# Tuning a minibinder against a bacterial GST domain protein

The surface this minibinder covers is a patch of helices and loops where methionines lie among arginines, glutamates and small polar side chains. It belongs to a bacterial GST N-terminal domain-containing protein. All structures and binding outcomes here are computed rather than measured.

Target sequence: MKLHYSLTSPYARKVRVVIIEHDMEDEVELVKANSMAEGAPEIIHNPLSKIPSLILGDGYALYDSPVICEYLDHEAGGKRLLPKEGSRRWTVLRAQALGDGILDAALGLVMESRRPEEERSAMWQERWTGAIHRGVDQIAEEIAEDAKAFDLGRITYVCALGYLDFRLPDLDWRAPHPELADWYDEISARESFARTRPPEE

Starting binder, 76 residues: MSAEEKAEKFFSLAKEALEKEAPEQPEAAESAYNYIKRLYLSGRKGDAHFVLAMFLYDYMSEKALRKFLDEIEKYL

A model of the two together, with the target as the first chain:
């Protein structure tokens, strides 16, 4: 299998974490791709021109990161990061949706910051910033209730919070949430998170 | 600075950055450069800047990218 990825994509990081957590590194070849390159949809086998994408042995493409993560979790055959059934499955899926939604809002802010100042929408920047803060408040509440859980939802939370640090350092999510910050520092020591951190400097 | 001088400086900086940051993907870097140049020369300078920024986004830290973009914006 081939995973099209970049070192700075938090959605690709989520998939890479799942690969490491399941010891699947020998089964998945990592292939760097750039979604802005000419011909990217054909090269990465994704009509939306987005990474990550996972190319199976028969050439069939899976996208986006939630589909890829569930597929790899199923194929690993070990302890599930996403429960196969039951009420906890919906809780974990909702957590992934929350973390991915924070990432989507953060990407919106990043994309606006790359436009000339006169082309930026202050209304959309305020909307995305508000969503991020409310989303992080919800993460903090869930971690306060159960700090020991480790699943696809928690993986998505780490990727989301790490991306805020990486691309939006002026957005201080730690100050209102000291317990979340402690949890984040502790869980980030896991090999899968340490090995997938976005590049420094 | 004349518009022609600005364009030449913009293209020089863009080409240098693309080649430096994407050495493992030289064909993608060359294709991106040609597209950016086409956008710029057609009067779509904001789009040229955006495509350049988002291409480099896959390779660069926030600090490094911000520093580069602050410099190259002088030539839009």

The binder's third helix lays F50, V51, M54 and F55 across the area around target M36 and M111. From helix 4, binder E62 forms salt bridges with target R114 and R167. Each mutant is built on, and compared with, the best design so far.

## L65->V

What does a shorter hydrophobic side chain do in helix 4?

Prediction: a loss in binding. Binder L65 rests against target R114. Valine has less reach and suits helices less well, which may matter, but the mutant has no reliable docking position to confirm this.

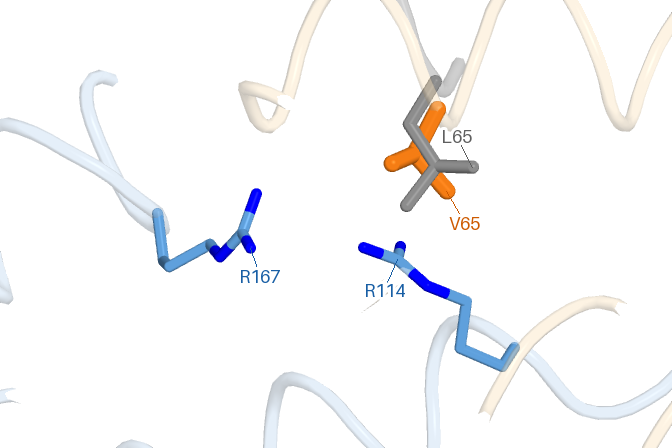
L65->V beside target R114 and R167, with the old side chain gray, the new one orange and target residues blue. The close-ups each come from a single predicted structure, whose polar contacts are dashed; the text follows the consensus of the predictions, so the two can differ.

## E24->K / D58->G

How does a loop charge reversal fare alongside a glycine in helix 3?

Prediction: the pair brings a loss. Binder E24 forms a salt bridge with target K32, while D58 hydrogen-bonds to target T8 and N34. Lysine could repel K32, and glycine removes a polar side chain. The modelled complex is uncertain, however, and neither change can be blamed alone.

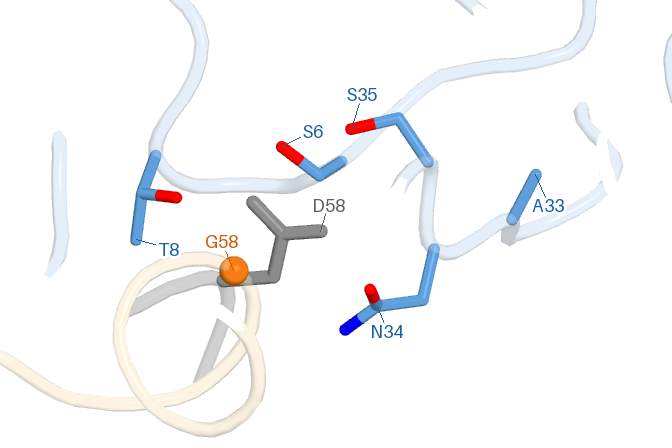
D58->G with target S6, T8 and N34.

## A53->G

What happens when helix 3 gives up a methyl group?

Prediction: a large gain. Binder A53 sits against target R114, whereas glycine only grazes it. Elsewhere, binder H49 now meets target P116, and binder D58 adds a hydrogen bond to target S6 and rearranges its bond to T8. Glycine usually destabilizes helices, but here the extra room may let the helix settle around R114. A53->G is carried forward.

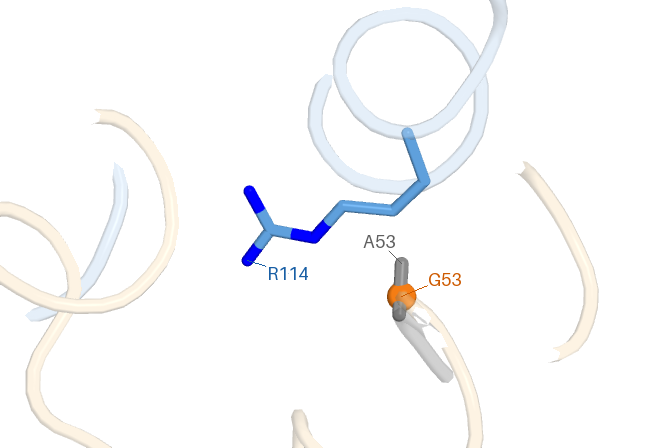
A53->G next to target R114.

## G46->S

And if a glycine earlier in helix 3 becomes serine?

Prediction: binding suffers a large loss. Binder G46 just brushes target P116 and E119. Serine presses against the proline and hydrogen-bonds to the glutamate, but binder H49, M54 and D58 lose their respective contacts with target P116, R114 and S6. The added side chain may prop the helix away from the surface.

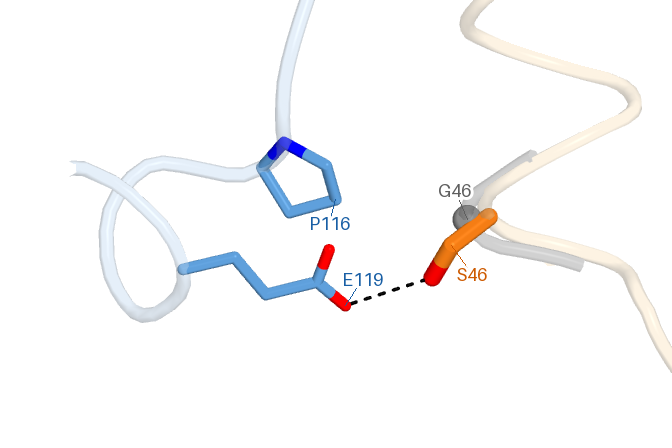
G46->S with target P116 and E119.

## G46->S / E62->Q

What does that serine do together with a glutamine in helix 4?

Prediction: a large loss. Glutamine lacks the charge that pairs binder E62 with target R114 and R167. No dependable bound arrangement emerges, though, and serine alone already produces a large predicted loss, so glutamine's share is unknown.

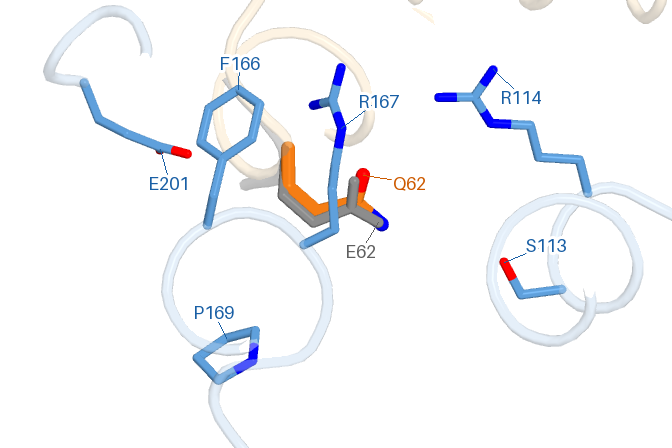
E62->Q among target R114, F166 and R167.

## H49->S

How does serine compare with histidine in helix 3?

Prediction: the change causes a large loss. Binder H49 hydrogen-bonds to the backbone of target R114 and leans on P116. Serine, probably too short to span the gap, makes no lasting contact. Binder E73 also lets go of target P116 and E117.

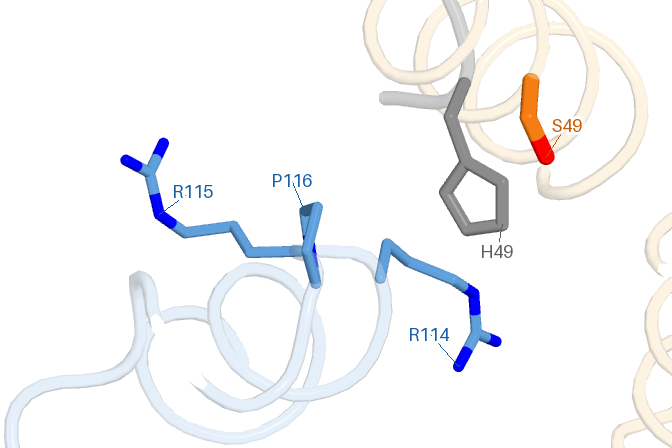
H49->S near target R114, R115 and P116.

## G46->N

What about asparagine at binder position 46?

Prediction: another large loss. Asparagine makes fuller contact with target P116 than glycine does, but binder H49 loses its hold on target R114 and P116, and binder F50 leaves target M111. Together with the serine result, this suggests that a side chain here crowds out more useful contacts.

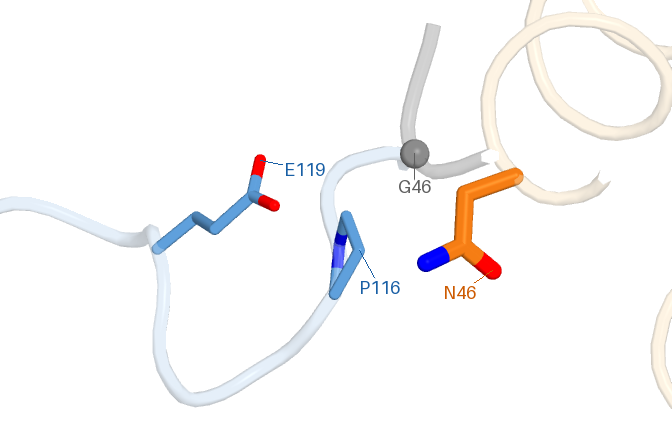
G46->N with target P116 and E119.

## Y57->Q / S61->A

What follows from glutamine in helix 3 and alanine in the next loop?

Prediction: a gain. Binder Y57 lies against target V110, Y163 and R167. Glutamine gives up that packing and the hydrogen bonds to target T8 and Y163, but keeps the backbone bond to R167 and adds a hydrogen bond to R114. An amide is a natural partner for arginine, which may help. Binder A61 touches target E201, as serine does. Neither change is tested alone, and both join the best design so far.

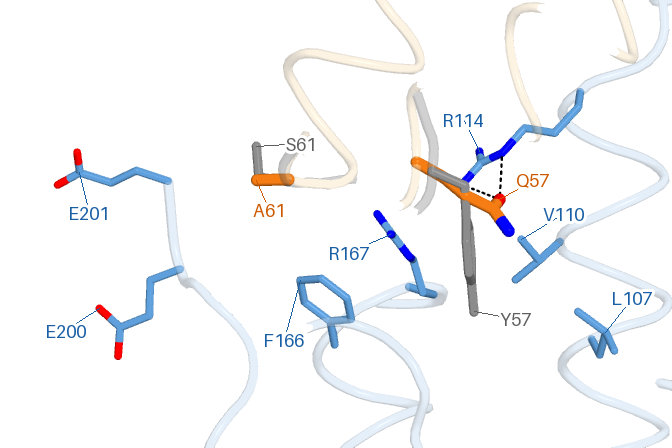
Y57->Q / S61->A with target V110, R114, R167 and E201.

## F55->N / L65->P

How does the binder respond to asparagine in helix 3 and proline in helix 4?

Prediction: a large loss, with the binder shifting on the target. Binder F55 covers target N34, M36 and A37, while asparagine offers only a hydrogen bond to N34. Proline drops the leucine's contact with target R114 and may distort its helix. Either change, or both, could be responsible.

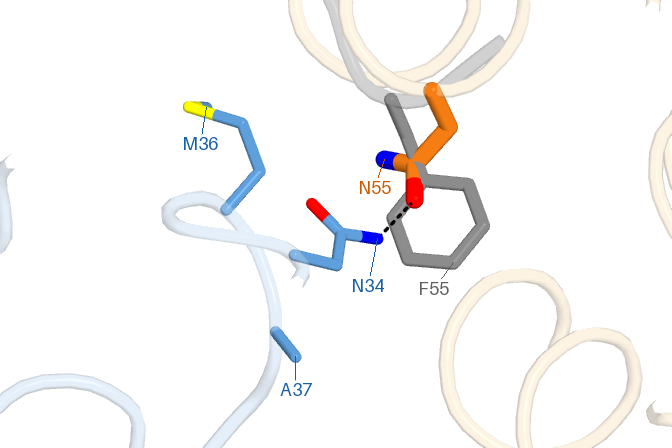
F55->N beside target N34, M36 and A37.

## E62->D / R66->Y

What do a shorter acid and an aromatic ring do in helix 4?

Prediction: together they give a loss. Aspartate keeps the salt bridges to target R114 and R167. Tyrosine removes a positive charge near R114 and touches target S113. These local contacts do not explain the result. The cost may lie farther away, where binder F55, D58 and M60 lose interactions with target A37, N34 and R167, respectively.

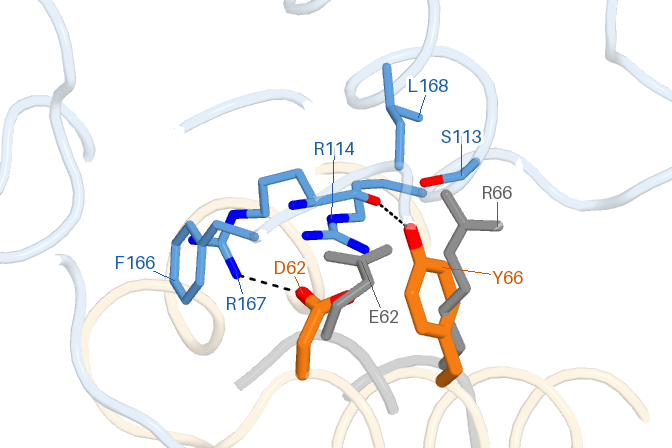
E62->D / R66->Y with target S113, R114 and R167.

## V51->L

Does a larger hydrophobic side chain in helix 3 make a difference?

Prediction: essentially no change. Valine and leucine both lie against target M36, whose flexible side chain can probably accommodate either. Valine stays.

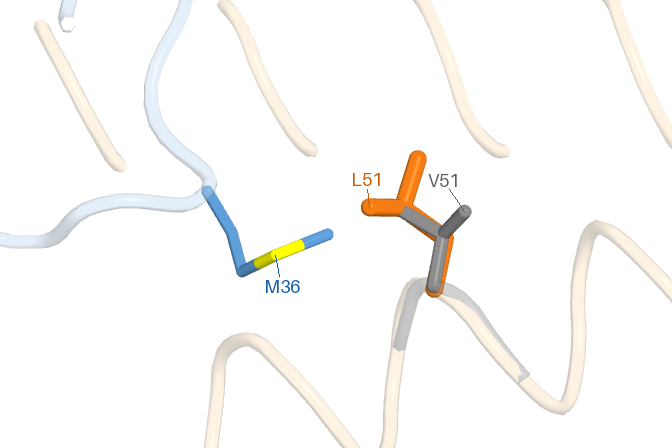
V51->L next to target M36.

## A3->E / S12->A

What is the effect of two changes in helix 1?

Prediction: binding holds level. Neither position has a persistent target contact before or after, which likely explains the result. The pair is not kept.

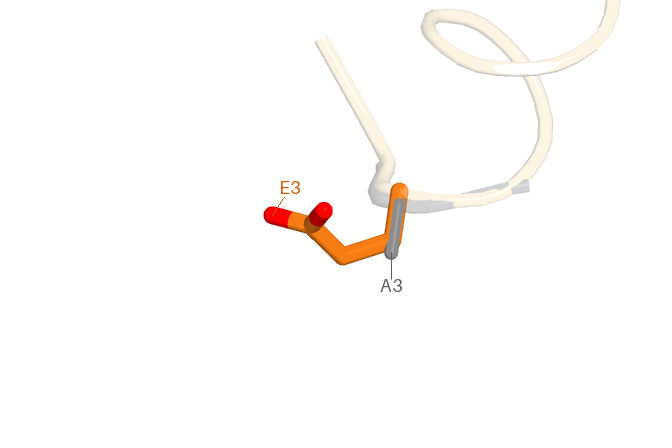
A3->E, with no target residue near enough to be drawn.

## S42->A / H49->Y

How does alanine in helix 2 combine with tyrosine in helix 3?

Prediction: roughly a tie. Binder position 42 stays off the interface. Tyrosine trades histidine's hydrogen bond for packing along target R114, R115 and P116, suggesting that a ring can fill a role here that serine cannot. Neither change is adopted.

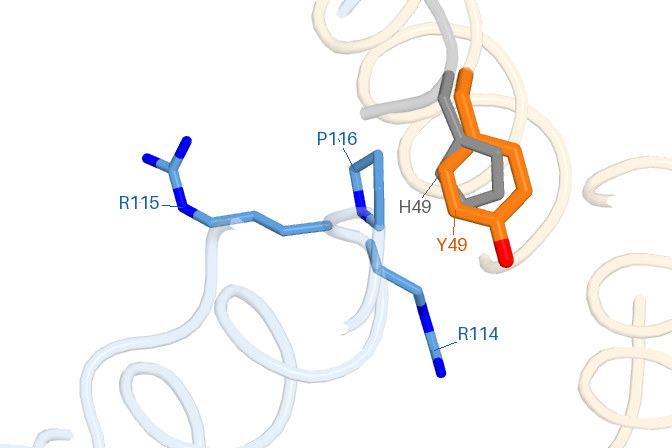
H49->Y with target R114, R115 and P116.

## E73->K

What if a charge is reversed late in helix 4?

Prediction: no appreciable difference. Binder E73 touches target P116 and hydrogen-bonds to the backbone of E117, and lysine does neither. New contacts may compensate, as binder K63 meets target E201 and binder R66 forms a salt bridge with target D170. Glutamate is retained.

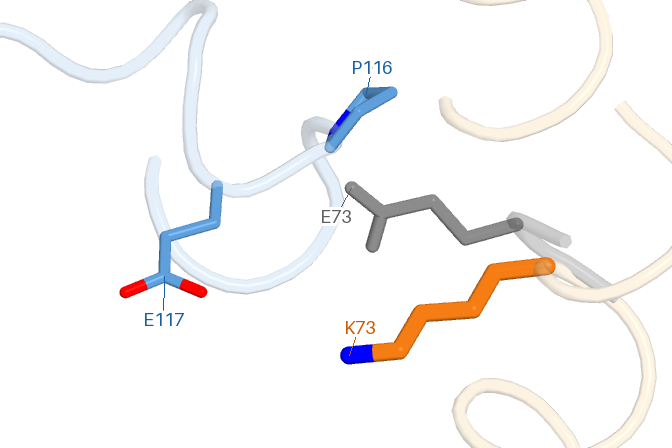
E73->K near target P116 and E117.

## E8->K / H49->Y

How does tyrosine at position 49 fare with a charge reversal in helix 1?

Prediction: about even. Binder position 8 makes no stable target contact with either charge. Tyrosine again replaces histidine's hydrogen bond with packing along target R114 to P116. The best design so far stands.

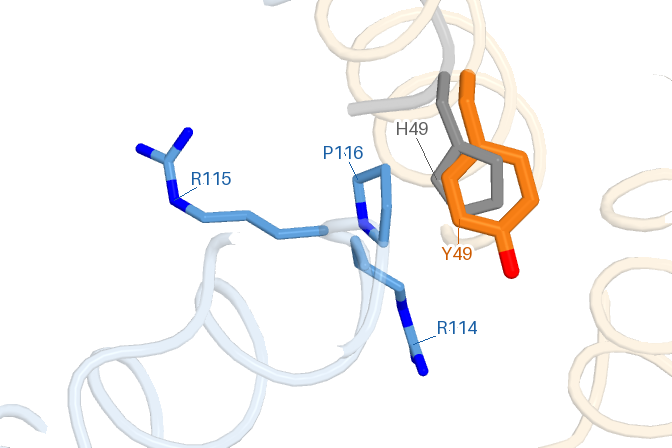
H49->Y alongside target R114, R115 and P116.

## A53->G / Y57->Q / S61->A

The best design overall carries these three changes and shows a large predicted gain over the start, with a confidently modelled interface.

Final binder: MSAEEKAEKFFSLAKEALEKEAPEQPEAAESAYNYIKRLYLSGRKGDAHFVLGMFLQDYMAEKALRKFLDEIEKYL

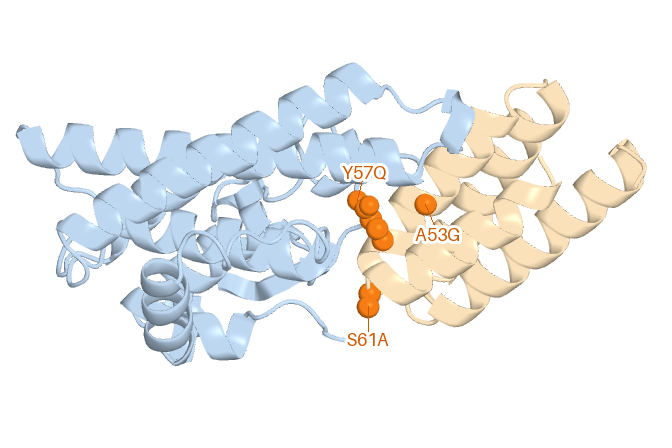
The whole final complex, with the target pale blue, the binder pale orange and the changed side chains as orange spheres.

## What this target wants

The predictions favor a closely seated helix 3, with hydrophobic side chains at binder positions 50, 51, 54 and 55 covering target M36 and M111. Valine or leucine serves at 51. They also favor glycine at 46 and 53, and a ring at 49, either histidine or tyrosine, against target R114 to P116.

Around target R114 and R167, the preferred binder has Q57 (with A61 nearby), an acidic E62 and a full-length L65. Binder D58 supplies hydrogen bonds to target T8 and N34. The evidence for positions 55, 57, 58, 61 and 62 comes from paired changes, and that for 50 and 54 from contacts alone.

The predictions argue against adding bulk at 46, shrinking 49 to serine or shortening 65. On this surface, a new contact is best judged by whether the rest of the interface stays in place.